Designing a minibinder against a leucine rich repeat variant from Sulfurovum

A protein surface that mixes oily side chains with polar and charged ones poses a double problem. A binder gains by shielding the oily parts from water, but any polar group it buries along the way needs a new hydrogen-bonding partner. Our target, a leucine rich repeat variant from Sulfurovum (possibly just one domain of it), offers such a surface, built mostly from helices. All structures and binding effects described here come from computation, and none has been measured at the bench.

Target sequence: MNTDALVLLQDDNTSADILDQLSTDENPFVRVRVAAHMNTSAETLVKLSQDEIPLVKQFVAEHLNTPVDTLVELSQDSDFSYWIAGNPNTPLEILTELSKHEDENVRSSLAVNPSIPGEILDQLMIDENEDVRAAVMKNPVIQAKTGK

Starting binder, 68 residues: MSELEREMIKFFKKYAGRQDAEKHKIPDKPIEELTPEEFEELERATREFFEENPALLEAMKEEVAARR

The predicted pose of the binder on its target:
Amino acid sequence: MNTDALVLLQDDNTSADILDQLSTDENPFVRVRVAAHMNTSAETLVKLSQDEIPLVKQFVAEHLNTPVDTLVELSQDSDFSYWIAGNPNTPLEILTELSKHEDENVRSSLAVNPSIPGEILDQLMIDENEDVRAAVMKNPVIQAKTGK
Amino acid sequence: MSELEREMIKFFKKYAGRQDAEKHKIPDKPIEELTPEEFEELERATREFFEENPALLEAMKEEVAARR
């Protein structure tokens, strides 16, 4: 990795324009770090959603700036279900499907999603898996209701 | 422990995500605060991750070699 690129990627204040320039670097660790950076723009994340490296796409699925249409596309690959389930911007239709996911880790990720719809949260409160039910109790929405 | 191994472990812990940490039961605390047993699990998880991601492993080897 270029030393200058590493310094810029570790700086929380690095601009979206610089991150966009770095997003096409041949080094996959540069691209992973761009996808993970909080300032990376929506347009850059759309490009990175097509990256050959799965870890890059994983960070795109988790990122708060990722556009809804990109989240919808990534959700079609079950390898990203955990990260999609936890993203506040994931659409209701997808969250509903994920609430029925066979993998309890996906359902636990959904249970702590800060934007989870109340109907889905109620469904997860009575989930068959005890770890999912415990995750529901940790959600800030539930914490606020119970005075925790 | 080699420089490559140190860089692989640091990368895994910082960037591999919460799902991998939960799967391997590695506490969310600094590496220096891990028990020997927790560190061994971190090493195992790191090896497993890079075995599944050979392109990242090769890029890491090149990055470490370039620092000389």
């Amino acid at each position: 990795m270029n030393t200058d690129a590493l310094v810029l990627l570790q700086d929380d204040n690095t601009s979206a324009d610089i991150l966009d320039q770095l997003s096409t670097d041949e080094n996959p660790f540069v691209r992973v770090r761009v996808a993970a950076h909080m300032n990376t723009s929506a347009e850059t994340l759309v490009k990175l959603s097509q990256d050959e490296i799965p870890l890059v796409k994983q960070f795109v699925a988790e990122h708060l700036n990722t556009p809804v249409d990109t989240l919808v596309e990534l959700s079609q690959d079950s390898d990203f279900s955990y990260w999609i389930a936890g993203n506040p911007n994931t659409p209701l239709e997808i969250l509903t499907e994920l609430s029925k996911h066979e993998d309890e880790n996906v359902r636990s990720s959904l249970a702590v999603n800060p934007s989870i719809p109340g109907e889905i949260l109620d469904q997860l409160m009575i989930d068959e898996n005890e770890d999912v039910r415990a995750a529901v109790m940790k959600n800030p929405v539930i914490q606020a209701k119970t005075g925790k | 422990m080699s420089e490559l191994e140190r860089e692989m472990i640091k990368f895994f812990k910082k960037y591999a995500g919460r799902q991998d940490a939960e799967k391997h039961k590695i506490p969310d605390k600094p590496i220096e605060e891990l028990t020997p047993e927790e560190f061994e699990e971190l090493e195992r998880a790191t090896r497993e991750f890079f075995e599944e991601n050979p392109a990242l492993l090769e890029a890491m080897k090149e990055e470490v070699a370039a620092r000389r």

At the start, the binder's first helix lays Phe11 and Tyr15 against the target, and the following loop supplies a backbone hydrogen bond from Ala16. Its second helix contributes Arg18, in a salt bridge with target Glu62, and Gln19. Its fourth brings Leu56, Ala59, Met60 and Glu63. Each trial makes one or more replacements in the incumbent, the best design so far, and is judged against it.

Trial 1. Binder Phe11 rests on target Phe29 and Leu55, and binder Glu63 lies against target Met1. What do F11V and E63L do together?

Result: Predicted binding is weaker, and the starting design stays. The variant cannot be placed reliably on the target. Valine offers less surface than a phenyl ring and leucine removes a charge, but this pair does not tell us which matters.

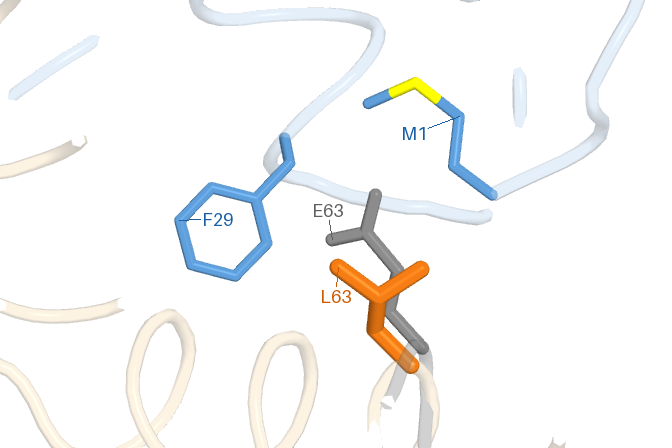
E63L near target Met1 and Phe29, with the variant laid onto the earlier pose; close-ups show the old side chain in gray, the new one in orange and target residues in blue. In every panel, a dashed line is a polar contact in that particular model; only those that persist from model to model count as bonds in the text.

Trial 2. What happens with E63L alone, at the binder glutamate beside target Met1?

Result: Again predicted binding is weaker, with no dependable pose, so Glu63 stays. Leucine might seem a natural neighbor for methionine, but this position may be exposed enough to prefer a carboxylate. The previous loss therefore cannot be pinned on F11V.

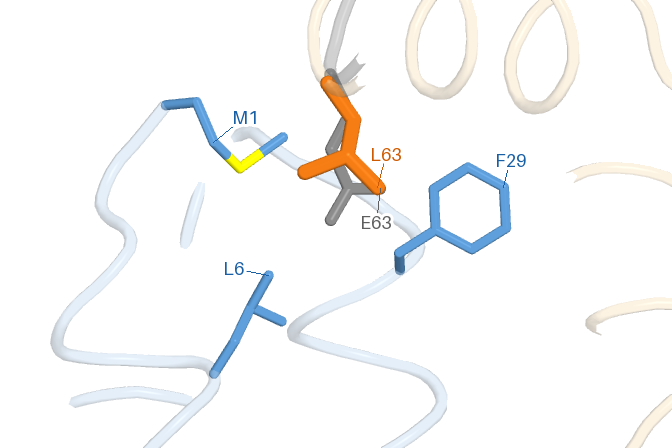
E63L with target Met1, Leu6 and Phe29.

Trial 3. Gln19, in the binder's second helix, leans on target Tyr82 and Trp83. How does Q19L fare?

Result: Predicted binding is essentially unchanged, and the incumbent stands. The binder shifts, and Leu19 meets target Phe59 and Trp83 while making a backbone hydrogen bond with the latter. It seems to trade one aromatic neighbor for another without net gain.

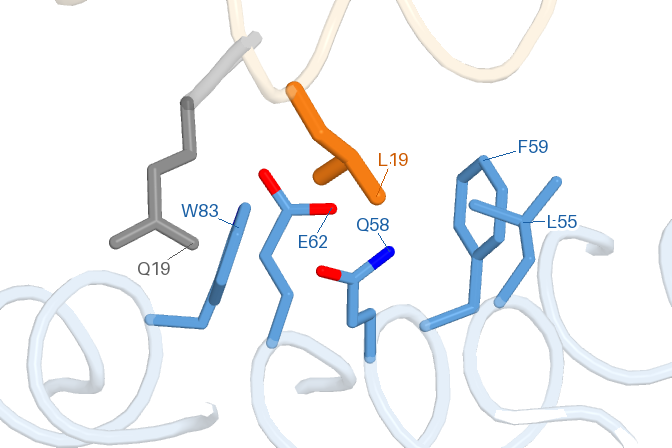
Q19L with target Phe59, Trp83 and nearby residues, the old binder laid onto the new pose.

Trial 4. Binder Glu22 has no lasting contact with the target, while binder Ala59 sits against target Pro28 and Phe29. What comes of E22Y with A59E?

Result: The pair leaves predicted binding about level and is not kept. Tyr22 reaches target Tyr82 and Asn105. Glu59 keeps alanine's neighbors and hydrogen-bonds to target Asn27. Binder Glu63 also bonds to Asn27 and the Met1 backbone, while binder Gln19 loses Tyr82. The new polar contacts may only repay the cost of shedding water.

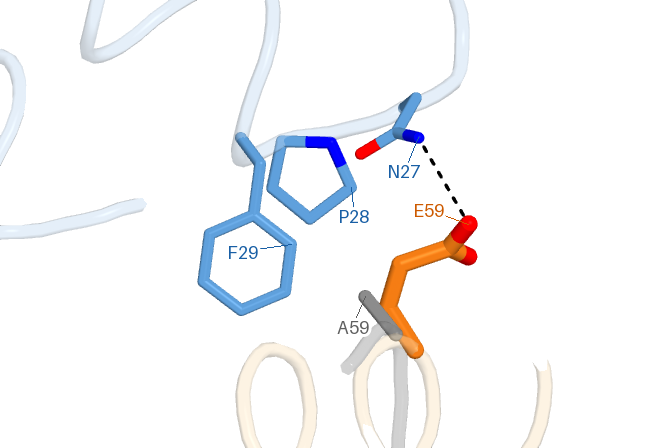
A59E with target Asn27, Pro28 and Phe29.

Trial 5. Gly17, in a binder loop, only grazes target Gln58, and binder Glu63 adjoins target Met1. What is the effect of G17Y plus E63K?

Result: Weaker predicted binding rules this pair out, and its placement is uncertain. The loop may need glycine's backbone freedom, or reversing the charge at position 63 may be costly. The two effects cannot be separated here.

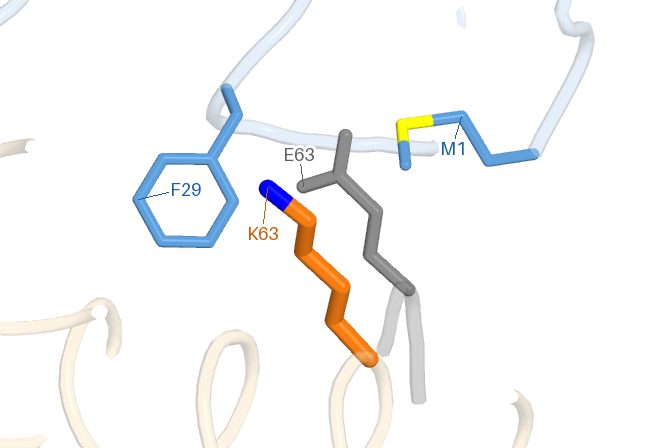
E63K with target Met1 and Phe29.

Trial 6. Binder Tyr15 lies on target Arg33 and Phe59, and binder Gln19 on target Tyr82 and Trp83. How do Y15W and Q19Y perform?

Result: Predicted binding is stronger, and both replacements enter the incumbent. Trp15 keeps the same partners, offering a broader ring to the arginine and phenylalanine. Tyr19 retains Tyr82 and Trp83, adds target Asn105 and hydrogen-bonds to target Asp103. Unlike the leucine tried there, tyrosine combines an aromatic face with a polar tip. Either replacement, or both, could account for the gain.

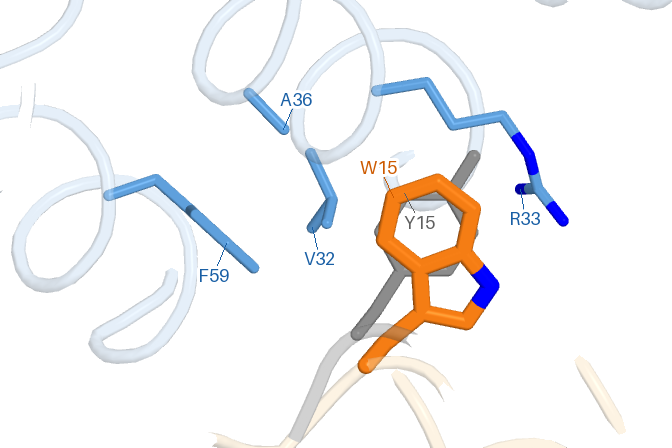
Y15W with target Val32, Arg33, Ala36 and Phe59.

Trial 7. Binder Glu22 now brushes target Tyr82 and Asn105, while binder Leu56 nestles among target Pro28, Phe29, Ile53 and Leu55. What follows from E22H and L56Q?

Result: The variant is predicted to bind much more weakly, has no reliable pose and is dropped. Putting a polar amide into such an oily cluster is the likelier cause, although the histidine could contribute.

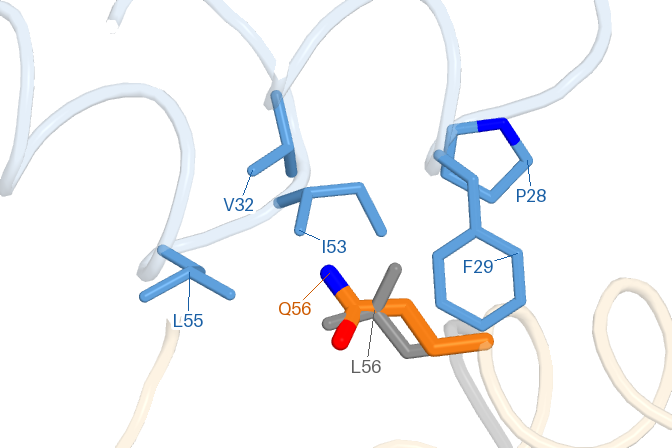
L56Q with target Pro28, Phe29, Val32, Ile53 and Leu55.

Trial 8. Glu32 sits in a binder loop and makes no consistent contact with the target. What does E32S do?

Result: Stronger predicted binding makes this the new incumbent. Ser32 does not engage the target either, but binder Ala16 now meets target Leu55, and binder Glu22 settles against target Tyr82. The effect is presumably indirect, perhaps through loop shape or reduced negative charge; the serine has no contact that explains it.

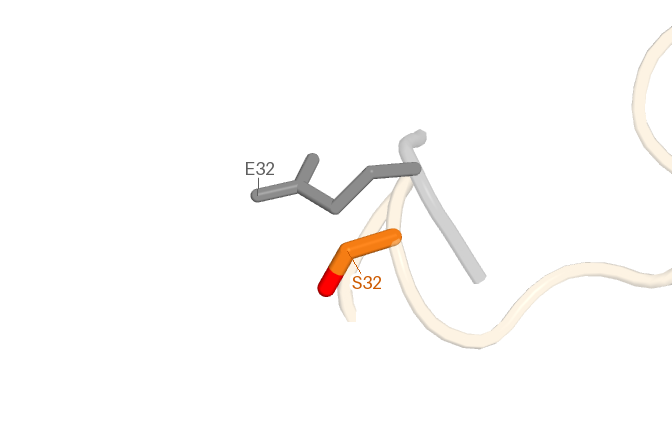
E32S, with no target residue close enough to be drawn.

Trial 9. Lys25, in a binder loop, forms a salt bridge with target Asp131, and binder Ala55 lightly touches target Pro28 and Ile53. How do K25Y and A55Y fare?

Result: Predicted binding is far weaker, and neither is kept. No trustworthy pose emerges. One tyrosine gives up a charge pair and the other puts a bulky ring where a methyl group sat, so either could be responsible.

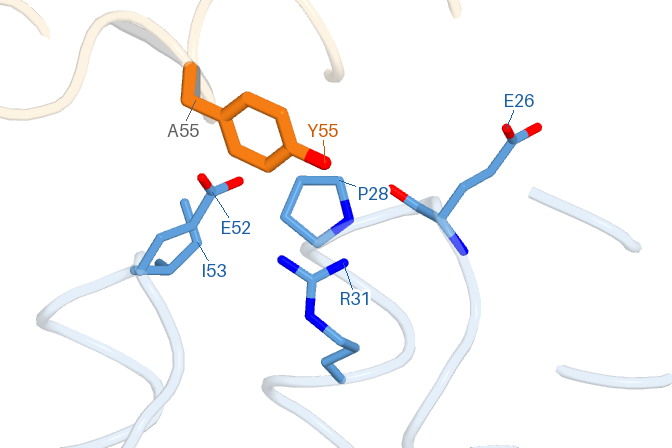
A55Y near target Pro28, Glu52 and Ile53, with the variant laid onto the earlier pose.

Trial 10. The ring of binder Phe11 lies against target Phe29 and Leu55. What does F11Y, which adds a hydroxyl, do?

Result: This design is predicted to bind much more weakly and cannot be positioned with confidence, so Phe11 stays. The hydroxyl may be awkward to accommodate in this particular incumbent, but there are no reliable contacts to show why.

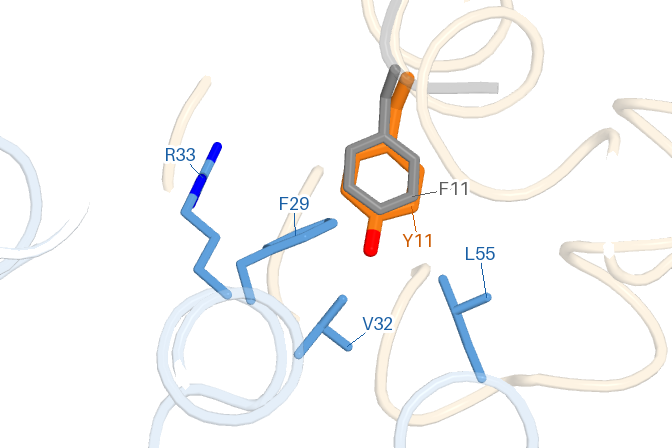
F11Y with target Phe29, Val32, Arg33 and Leu55.

Trial 11. Asp20, in the binder's second helix, has no regular partner on the target. What is the effect of D20Y?

Result: Predicted binding is stronger, and Tyr20 is carried forward. The tyrosine itself only skims target Gln58. Elsewhere, binder Phe49 comes onto target Leu55 as binder Ala16 leaves it, and binder Asn53 meets target Pro54 and hydrogen-bonds to the Leu55 backbone. The benefit probably comes from a subtle reseating that brings the third helix and its following loop into play.

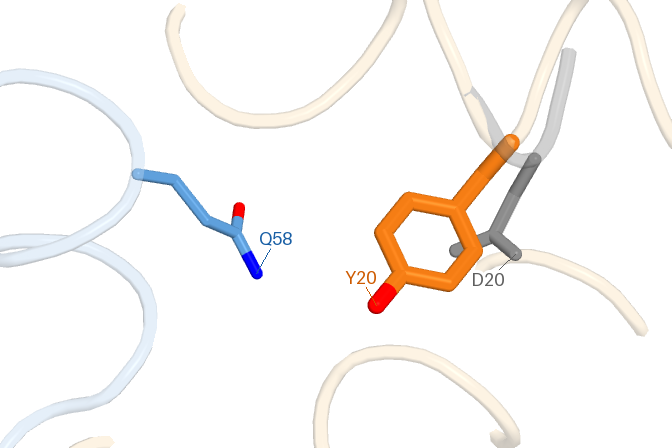
D20Y with target Gln58.

Trial 12. Binder Trp15 covers target Arg33 and Phe59, and binder Ala55 is just within reach of target Glu52 and Ile53. What comes of W15Y with A55I?

Result: Much weaker predicted binding leaves the incumbent in place. Tyr15 keeps both partners and even hydrogen-bonds to Arg33, and Ile55 presses against Glu52 and Ile53. However, binder Asn53 loses its hold on target Pro54 and the Leu55 backbone. The larger isoleucine may wedge that region away, or the smaller ring at position 15 may be at fault.

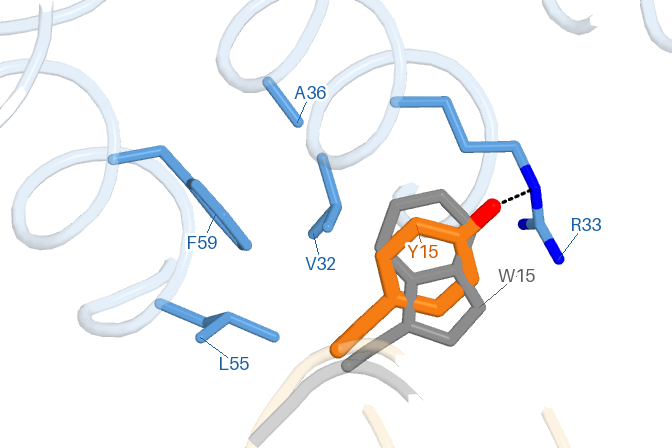
W15Y with target Arg33, Phe59 and their neighbors.

Trial 13. Ala59, in the binder's fourth helix, faces target Pro28 and Phe29. How does A59L perform?

Result: Predicted binding is far weaker, so alanine stays. Leu59 has the same neighbors, and the contacts alone do not explain the drop. Size cannot be the whole story, since glutamate was tolerated here alongside E22Y. Branched leucine may fit poorly where a flexible, polar side chain can turn toward target Asn27.

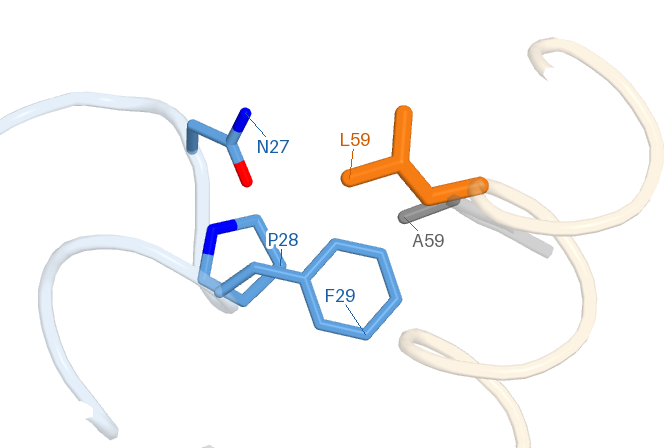
A59L with target Asn27, Pro28 and Phe29.

Trial 14. Binder Trp15 rests on target Arg33 and Phe59. What happens with W15Q?

Result: The replacement makes predicted binding much weaker and is discarded. Gln15 gives up Arg33 and scarcely reaches Phe59, and binder Asn53 loses its hydrogen bond to the target backbone. This single replacement suggests that a broad ring at position 15 both covers the target and steadies contacts farther away.

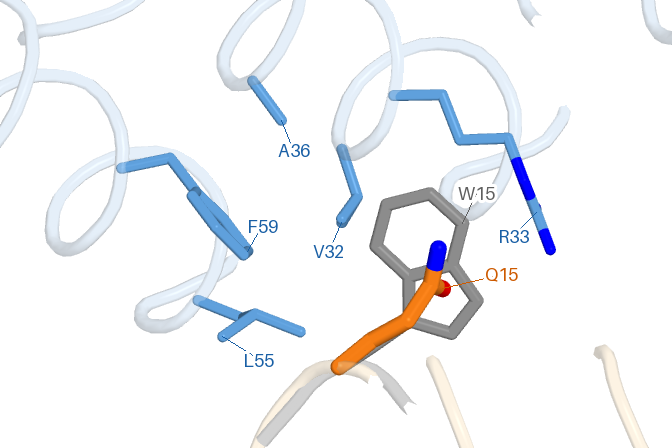
W15Q with target Arg33, Phe59 and their neighbors.

Trial 15. Binder Phe11 still contacts target Phe29 and Leu55. What does F11Y do in an incumbent that carries Tyr20?

Result: Predicted binding hardly moves, and Phe11 is retained. Tyr11 keeps both contacts, though binder Glu63 slips off target Phe29. The replacement that was so costly in trial 10 is tolerated here, perhaps because the contacts gained with D20Y hold the binder steady. An outcome can depend on the rest of the design.

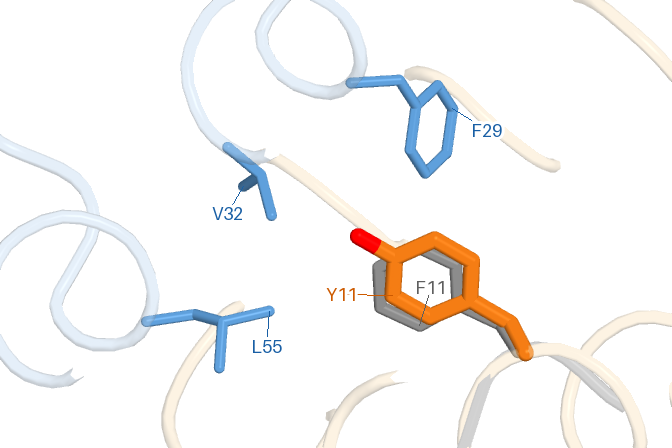
F11Y with target Phe29, Val32 and Leu55.

Trial 16. Binder Ala21 has no stable target contact, and Glu52, in the binder's third helix, glances off target Pro54. How do A21E and E52V fare?

Result: The pair gives stronger predicted binding, and both are adopted. Val52 fits against Pro54, Glu21 stays clear of the target, and binder Ala16 regains its backbone hydrogen bond to target Gln58. Valine plausibly suits the nonpolar proline ring better than a charged side chain does, though its share of the gain is not isolated.

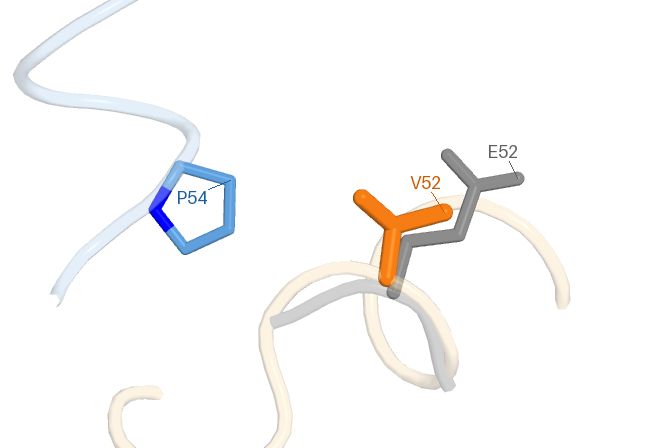
E52V with target Pro54.

Trial 17. Binder Val52 sits on target Pro54, and binder Glu63 now lies against target Phe29. What follows from V52A and E63L?

Result: Predicted binding is weaker, and the incumbent holds. Ala52 makes only slight contact with Pro54, while Leu63 touches target Met1 and Phe29. Lost coverage of the proline may matter, but E63L was unfavorable by itself earlier and could explain the result too.

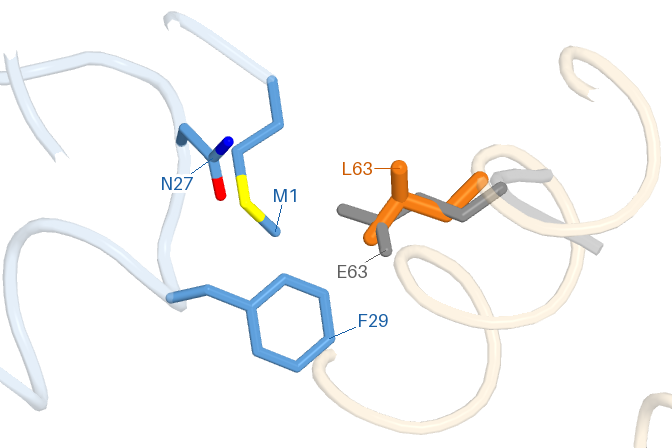
E63L with target Met1, Asn27 and Phe29.

Trial 18. Binder Glu22 both leans on target Tyr82 and hydrogen-bonds to it. What is the effect of E22Y alone?

Result: There is no appreciable change in predicted binding, and Glu22 remains. Tyr22 lies against Tyr82 without the hydrogen bond, so ring contact seems roughly to compensate for the lost polar link.

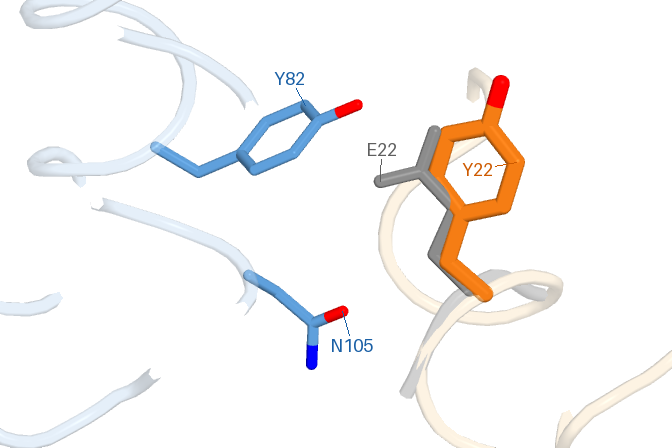
E22Y with target Tyr82 and Asn105.

Trial 19. Binder Phe11 adjoins target Phe29 and Leu55, while binder Asn53 touches target Pro54 and hydrogen-bonds to the Leu55 backbone. What do F11W and N53I do?

Result: Predicted binding is far weaker, no credible pose is found, and the pair is set aside. Tryptophan may be too large for its spot, and isoleucine's side chain cannot form a hydrogen bond. Either could explain the loss.

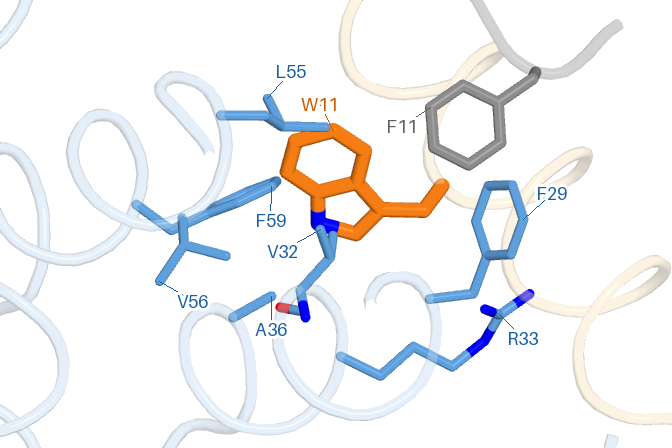
F11W near target Phe29, Leu55 and their neighbors, with the variant laid onto the earlier pose.

The best design overall is the incumbent from trial 16, carrying Y15W, Q19Y, D20Y, A21E, E32S and E52V. Its predicted binding is much stronger than that of the starting design, and its interface is modelled with confidence.

Final binder: MSELEREMIKFFKKWAGRYYEEKHKIPDKPISELTPEEFEELERATREFFEVNPALLEAMKEEVAARR

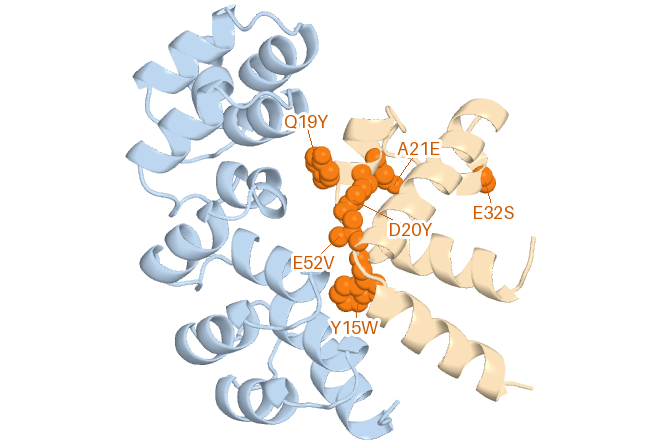
The whole final complex, with the target in pale blue, the binder in pale orange and side chains that differ from the start as orange spheres.

What does this target want from a binder? The predictions favor nonpolar cover for its patch of Pro28, Phe29, Ile53, Pro54 and Leu55. The binder supplies this with Phe11, Phe49, Val52, Leu56, Met60 and the small Ala59. They also favor a broad aromatic at binder position 15, over target Arg33 and Phe59, and, with less certainty, a tyrosine at 19 that meets target Tyr82 and Trp83 while bonding to Asp103.

Around this core, the favored design keeps polar links from binder Asn53 to the target's Leu55 backbone, from the binder's Ala16 backbone to target Gln58, and from binder Lys25 to target Asp131. Binder position 22 accepts glutamate or tyrosine beside target Tyr82. Binder Tyr20 and Ser32 appear to help indirectly, so positions with little or no contact deserve attention too.

The predictions most clearly disfavor glutamine at binder position 15 and leucine at 59 or 63, and tyrosine at 11 is at best neutral. Bulk at 55, a polar residue at 56, valine or tryptophan at 11, and the loss of Gly17, Lys25 or Asn53 are also suspect, though each was tested only alongside another replacement.